The target was a DUF3253 domain-containing protein from Alphaproteobacteria, or possibly one domain of it: MSDPLDALEAAILRLVTERGPGGTISPTDAARAVGGDHPDGWGPLMQPARKIAVRLMKEGRLVITRKGKPVDPDDFRGVYRLSLPSGE

The starting binder was a nanobody: EVQLLESGGGLVQPGGSLRLSCAASGRLSGLIGMAWFRQAPGKERELVSEIARSGYTVYADSVKGRFTISRDNSKNTLYLQMNSLKPEDTAVYYCNALIPRGRRTVQYWGQGTLVTVSS

Co-folded model of the target and the binder:
């Protein structure tokens, strides 16, 4: 049974990895990668992408930023970006 | 660790077909997805298709309707059926596996197999 959520998670992780340290992607980049370039395809994936990003941030695997600063994953609004956690 | 071995590349005329295979072995637990990428001379490597753990498939617009990705979990083998091939499909095709290792996600790559579409 196919589930686009797994593909969406894979897309997020693959795209941030390709962008590398210091780079960011938009959640729309991941949604388009799975749902295609037409808004009817990627639009419904935006809320799932947000939920996946929040989970990954809580697991320490992703950072959600606004204006270059990490958000509170339980309380943020507006346009956001995704990036790799700070390297060590 | 993880090893990916591609096969099935070759020379084919426009309009022809090829089927690529990628045998995966090693520590595959936790795999998020597998994918085919390609790189034509002088171009950046690009995603062709991906199949997620759940079986959901994704295709680049340029190959939709012509290429089909599939996976045989009993053999740990990834396939790419390529139909209606065009000269623009000429590239080295790479198998890729995306696997979490701790807090990082690692991509594993095969050596590549060359596909040439030419009259």
């Amino acid at each position: 049974m196919s589930d686009p959520l797994d593909a969406l998670e894979a897309a997020i992780l693959r795209l941030v990895t390709e962008r590398g340290p210091g780079g960011t992607i938009s959640p729309t980049d991941a949604a388009r990668a799975v749902g295609g370039d037409h808004p009817d395809g990627w639009g419904p994936l935006m809320q799932p992408a947000r939920k996946i990003a929040v989970r990954l941030m809580k697991e320490g695997r992703l950072v959600i930023t606004r204006k270059g600063k990490p958000v509170d994953p339980d309380d943020f609004r507006g346009v956001y970006r995704l990036s790799l956690p700070s390297g060590e | 660790e993880v090893q990916l071995l591609e096969s099935g590349g070759g020379l084919v005329q426009p309009g022809g077909s090829l089927r690529l295979s990628c045998a995966a072995s090693g520590r595959l637990s936790g795999l998020i997805g597998m994918a085919w990428f390609r790189q034509a001379p002088g171009k950046e490597r690009e995603l062709v298709s991906e199949i997620a753990r759940s079986g959901y498939t994704v295709y680049a617009d340029s190959v939709k309707g012509r290429f089909t990705i599939s996976r045989d979990n009993s053999k740990n083998t990834l396939y790419l059926q390529m139909n209606s091939l065009k000269p623009e499909d000429t590239a080295v095709y790479y198998c890729n596996a995306l696997i979490p290792r701790g807090r990082r996600t690692v991509q594993y790559w095969g050596q590549g197999t060359l596909v040439t579409v030419s009259s």

The site centered on a helical stretch of the target, running from D6 and A7 through A10, L13 and R14 to T17 and E18. Target S2, D3, P4, A33 and V34 lay toward one end, and G60 and R61 formed a loop nearby. The nanobody's CDR2 covered the N-terminal end, while I32 in CDR1 and L98 in CDR3 met target A10. Binder F37, E50, N96, L98 and Q107 surrounded target R14.

Residues are numbered sequentially along each chain, without an antibody numbering scheme. Each round was made from, and compared with, the best design so far, called the parent. All structures and outcomes here were computed, not measured, and real binding may differ.

The first round, I32T/L98M, ranked lower than the starting design. In CDR1, isoleucine had rested against target A10, which the smaller, more polar threonine only grazed. In CDR3, methionine kept leucine's contacts with target A10 and R14 and added L13. The loosened contact at 32 may have been the cost, but the two effects could not be separated.

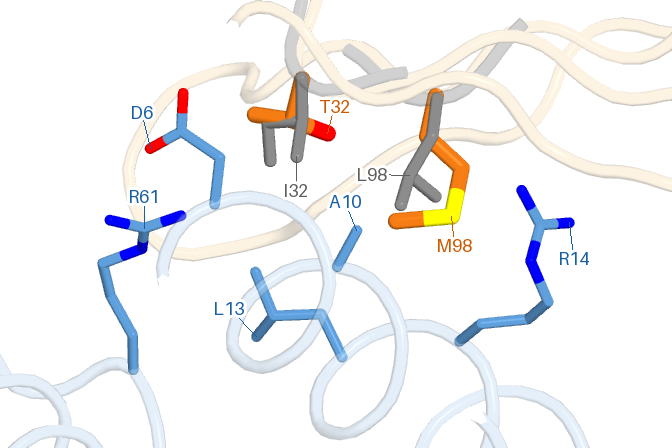
I32T/L98M near target A10, L13 and R14, with old side chains in gray, new ones in orange and target residues in blue. These views use one predicted model apiece and draw its polar contacts as dashes; a bond that most other predictions lack is treated as absent in the text.

V58I, in CDR2, was predicted to be beneficial and became the parent. Valine had touched only target V34, whereas isoleucine, one carbon larger, reached A33 as well. Binder I32 also gained a contact with target L13. The extra carbon probably covered the small hydrophobic patch at A33 and V34 more fully.

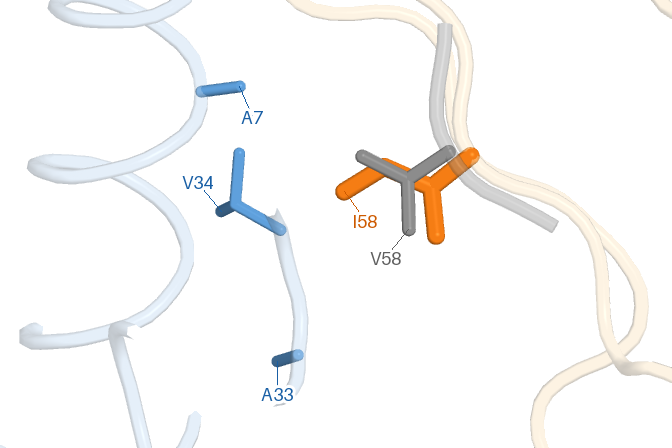
V58I with target A7, A33 and V34.

The calculation disfavored I58L/T105V. Leucine, which branches farther from the backbone than isoleucine, held target V34 but lost A33. Valine at 105 in CDR3 lay against target L13 as threonine had, and binder R103 lost its contact with target G60. Either substitution could have been responsible.

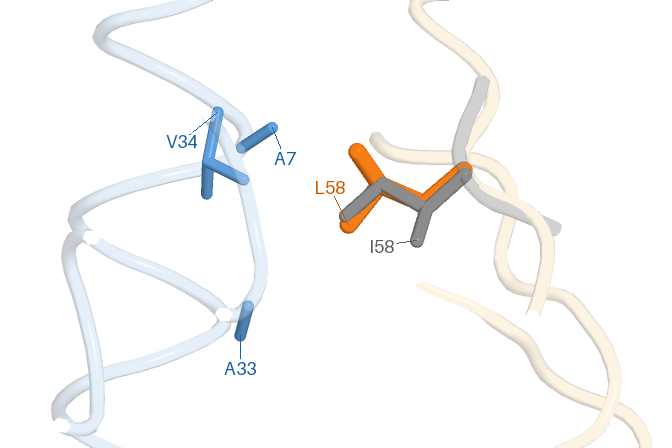
I58L with target A7, A33 and V34.

I32L/P100D was predicted to be neutral, and the parent was kept. Leucine at 32 only brushed target A10 and L13, where isoleucine had sat snugly. In CDR3, aspartate replaced proline's nonpolar contact with target R61 with a salt bridge. Binder R103 left target G60 and paired with target E88. The new charge pairs may have offset the looser fit.

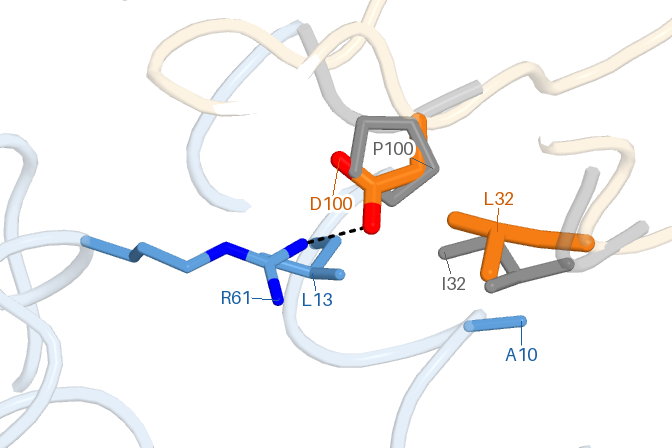
I32L/P100D with target A10, L13 and R61.

I58L/R104S ranked lower. Leucine again missed target A33. In CDR3, R104 had hydrogen-bonded to the backbone of target P85, but the short serine found no lasting partner. Binder I32 also slipped off target L13, and binder Y56 off target V34. Both designs with L58 lost the same alanine contact, suggesting a poorer shape, although leucine was never tested alone.

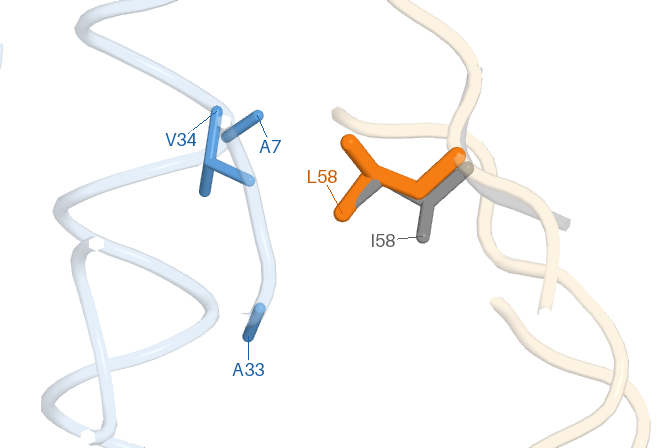
I58L beside target A33 and V34, with A7 also drawn.

S54T/G102E was strongly disfavored. S54 in CDR2 had hydrogen-bonded to the backbone of target D3 and, through its own backbone, to D6. G102 in CDR3 had just skimmed target R61. The variant could not be placed reliably on the target, so its contacts were unknown. Threonine's methyl group might have crowded the hydrogen bonds, or the loop might have needed glycine's flexibility.

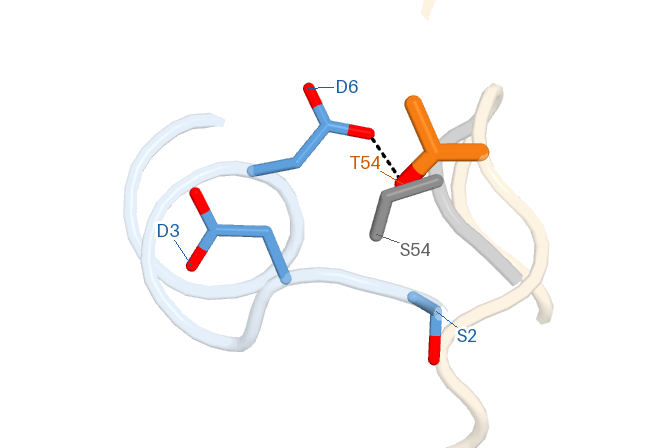
S54T with target S2, D3 and D6.

Q107Y, in CDR3, ranked far lower. Glutamine had made a hydrogen bond to target R14, and with tyrosine there was no dependable model of the complex. A bulky, rigid ring may have been hard to accommodate beside the helix.

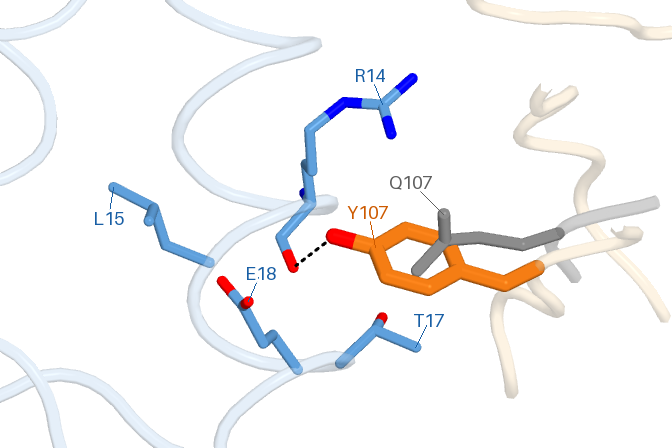
Q107Y with target R14, L15, T17 and E18.

T105V, this time alone, was predicted to be deleterious. Exchanging a hydroxyl for a methyl preserved the contact with target L13, but binder I32 lost L13 and binder R103 lost target G60. A more hydrophobic residue next to a leucine seems attractive, yet here it apparently unsettled neighboring contacts. This substitution could have accounted for the earlier I58L/T105V result.

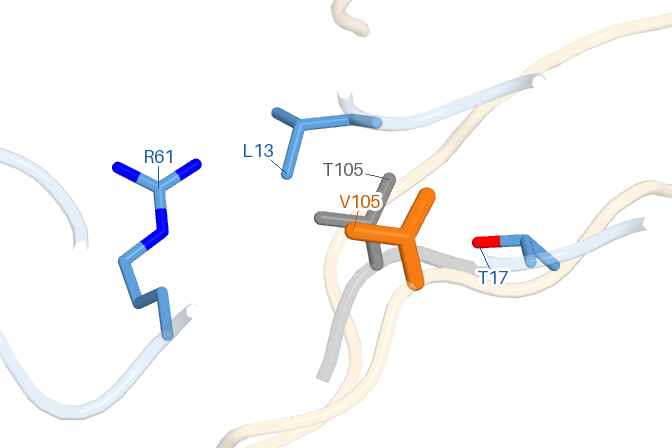
T105V with target L13, T17 and R61.

With L98K, the design ranked far lower. Leucine had lain across target A10 and R14, while the lysine variant yielded no trustworthy binding geometry. Lysine would plausibly have brought a positive charge close to R14, in a spot that suited a nonpolar group.

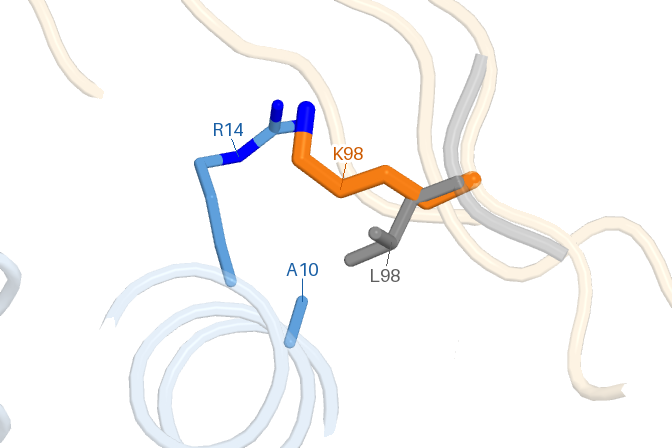
L98K laid onto the parent's pose, with target A10 and R14.

L98S was disfavored by the calculation. Serine formed a hydrogen bond to target R14 but gave up leucine's nonpolar contacts with both A10 and R14. An arginine offers a hydrocarbon stem as well as a charged tip, and covering that stem and the nearby alanine seemed worth more than another hydrogen bond.

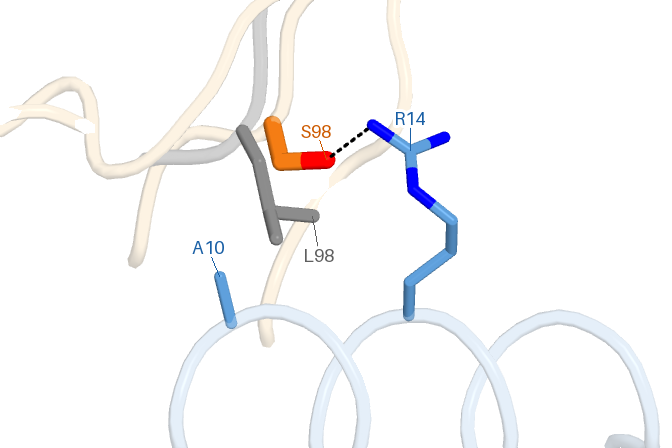
L98S with target A10 and R14.

Y56W/L98D was predicted to be strongly deleterious. Y56 in CDR2 had spanned target S2, D3, P4, A7 and V34, and L98 had covered target A10 and R14. No reliable arrangement emerged for the variant. Tryptophan may have been too large, and aspartate, though opposite in charge to R14, would have removed the hydrophobic cover. Neither could be singled out.

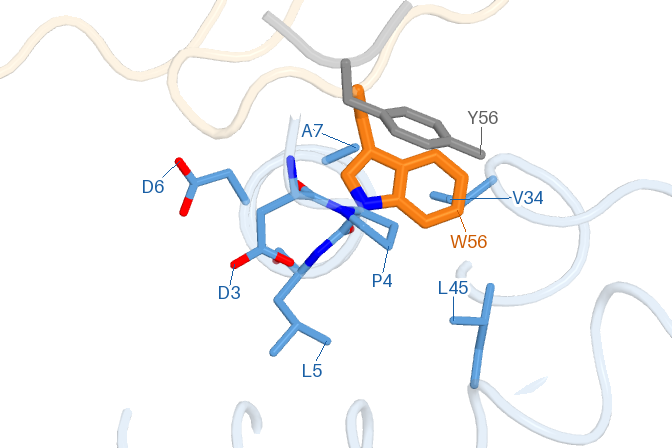
Y56W laid onto the parent's pose, with target D3, P4, D6, A7 and V34.

G102W/R103Y, at the tip of CDR3, ranked far lower. Glycine's faint contact with target R61 gave way to a tryptophan that touched nothing consistently. Arginine had leaned on target G60, but tyrosine only brushed G60 and R61, and binder I32 lost target L13. The two rings added bulk without adding interface and may have reshaped the loop.

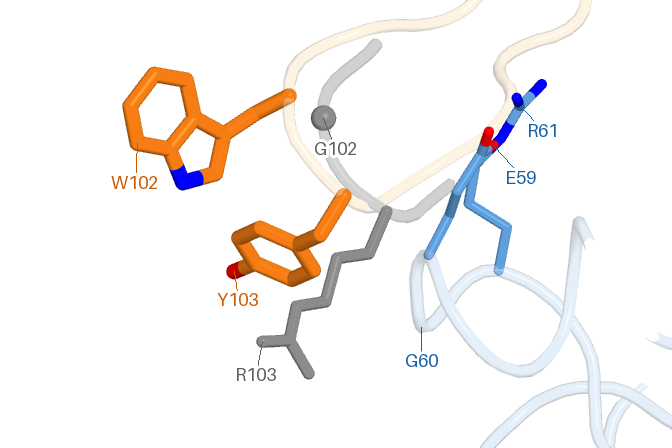
G102W/R103Y with target E59, G60 and R61.

P100R ranked higher and was carried forward alongside I58. Like proline, arginine lay against target R61, although this put two positive charges close together. Binder R53 gained a backbone hydrogen bond to target D6, binder L98 shifted from target A10 to L13, and binder T105 lost L13. The local contacts did not explain the gain. Removing proline's backbone constraint may have let the nanobody settle differently.

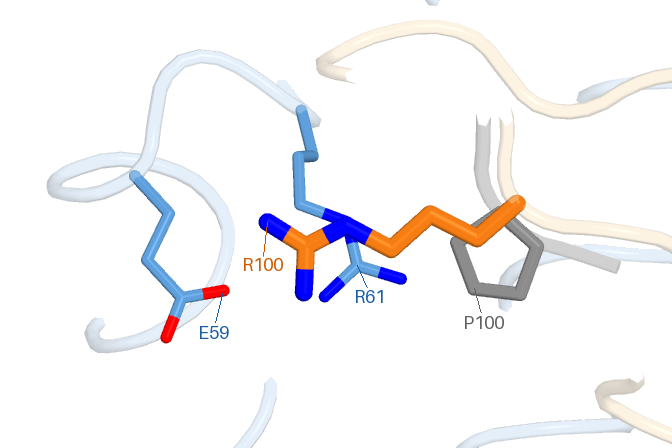
P100R with target E59 and R61.

The calculation disfavored A52G, in CDR2. Alanine's methyl group had nestled against target D6 and A7, and glycine made no persistent contact. Binder I58 picked up target A7, but binder R53 and S54 lost their backbone hydrogen bonds to target D6, and S54 also lost its bond to target D3. That one methyl group appeared to steady the surrounding loop.

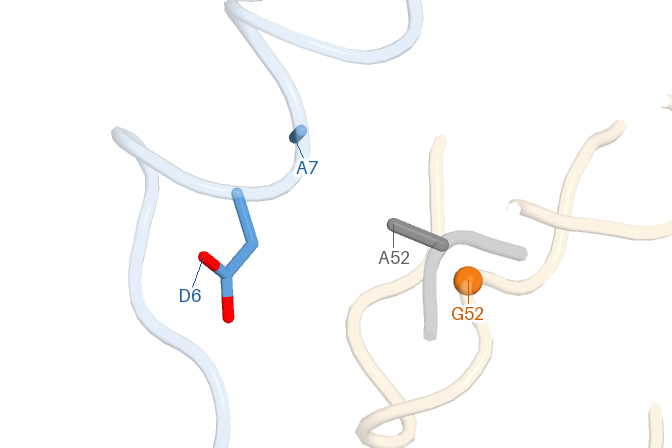
A52G with target D6 and A7.

Q107Y, now on the parent carrying R100, was again strongly disfavored. Glutamine had hydrogen-bonded to target R14 and touched T17. This time the tyrosine could be placed, and it lay against target T17 and E18 without the bond to R14. The repeated result suggested that the ring suited this position poorly in both backgrounds.

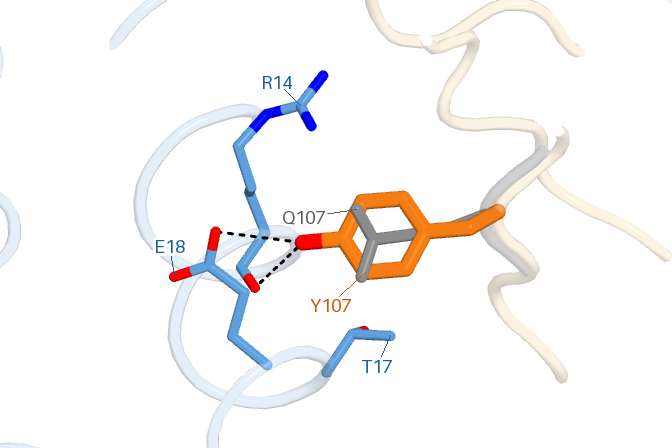
Q107Y with target R14, T17 and E18.

Y56R ranked far below the parent. Arginine retained target P4 and A7 but lost tyrosine's contacts with S2, D3 and V34. The hydrogen bonds from binder R53 to target D6 and from binder S54 to target D3 also disappeared. Despite the acidic residues nearby, this surface seemed to prefer tyrosine's flat ring to a flexible positive side chain.

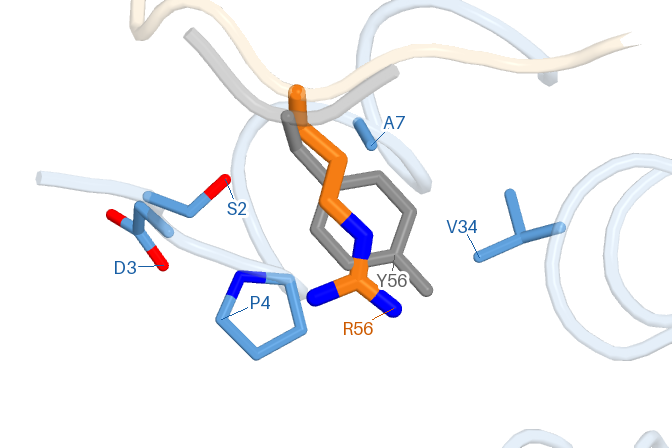
Y56R with target S2, D3, P4, A7 and V34.

E50D, at the start of CDR2, left the ranking essentially unchanged and was not kept. The shorter aspartate preserved the salt bridge with target R14, though not glutamate's additional close packing against it. Framework residue F37 gained target E18, while binder Q107 lost its hydrogen bond to R14. Either acid appeared able to supply the charge pair.

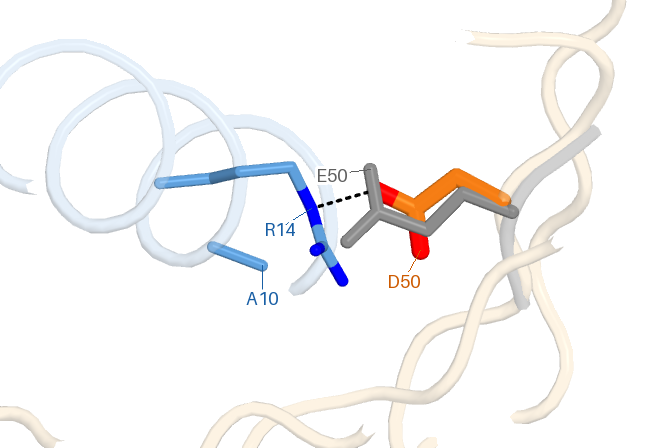
E50D with target A10 and R14.

G33A/Q107M was favored by the calculation and became the parent. In CDR1, glycine had grazed target R14, and alanine lightly touched both A10 and R14. Methionine at 107 gave up the hydrogen bond to R14 and lay along target T17 and E18, while binder L98 regained target A10. Tyrosine had reached the same two helix residues, so those contacts alone did not explain the outcome. Methionine's slimmer, flexible chain may have fitted better, or alanine may have supplied the gain.

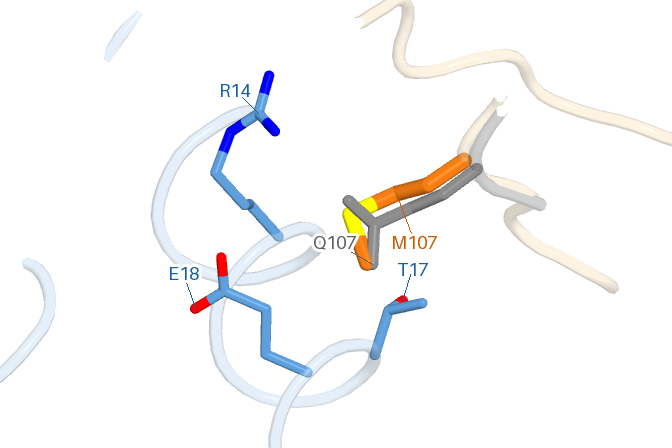
Q107M with target R14, T17 and E18.

N96E/R104N, both in CDR3, was predicted to be deleterious. Glutamate turned asparagine's hydrogen bond with target R14 into a salt bridge, while asparagine at 104 lost arginine's marginal contact with target E88. Binder E50 already paired with R14 in the parent, so a second acid may have added little and been costly to bury. The substitution at 104 could also have contributed.

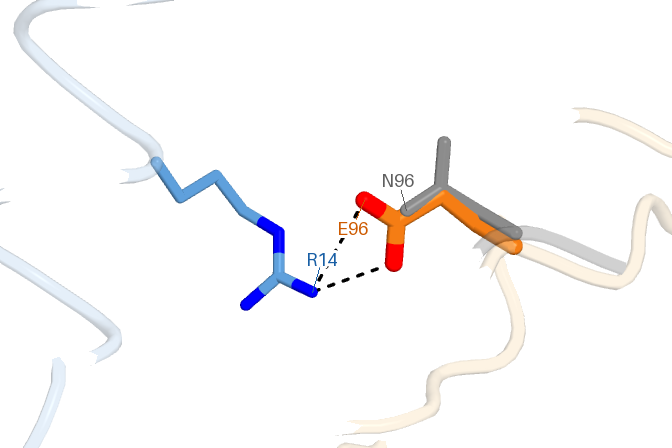
N96E with target R14.

The best design overall carried G33A/V58I/P100R/Q107M. It ranked far higher than the start, and its interface was predicted with confidence, although I58 no longer reached target A33 in this model.

Its sequence was: EVQLLESGGGLVQPGGSLRLSCAASGRLSGLIAMAWFRQAPGKERELVSEIARSGYTIYADSVKGRFTISRDNSKNTLYLQMNSLKPEDTAVYYCNALIRRGRRTVMYWGQGTLVTVSS

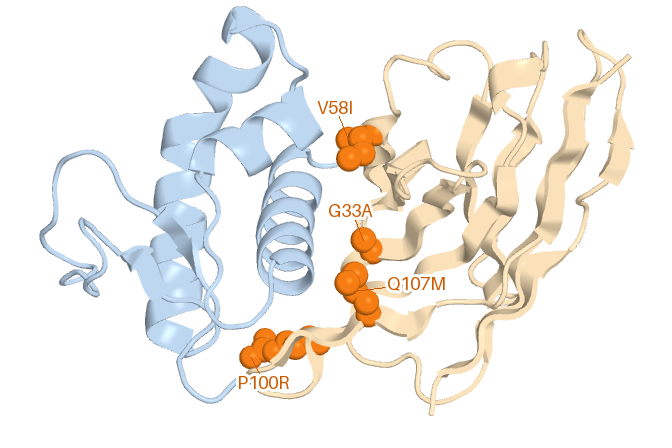
The final complex, with the target in pale blue, the binder in pale orange and the side chains that differ from the start as orange spheres.

For this target, the predictions favor a binder that surrounds R14 with mixed chemistry: an acid at binder position 50, a neutral hydrogen-bonding partner at 96, and hydrophobic cover from F37 and L98, the leucine extending over target A10 and L13. At the target's N-terminal end they favor a closely fitted CDR2, with a methyl at 52, serine at 54 for hydrogen bonds to target D3 and D6, tyrosine at 56, and isoleucine at 58 against target V34. Arginine at 100 is preferred to proline despite the neighboring target R61, and methionine at 107, along target T17 and E18, is supported only together with A33 in the binder.

The predictions argue against lysine or serine at binder position 98, glycine at 52, arginine at 56, valine at 105, tyrosine at 107, and paired aromatic residues at 102 and 103. Across the site, they favor a close fit that preserves neighboring contacts over added bulk or an extra charge pair.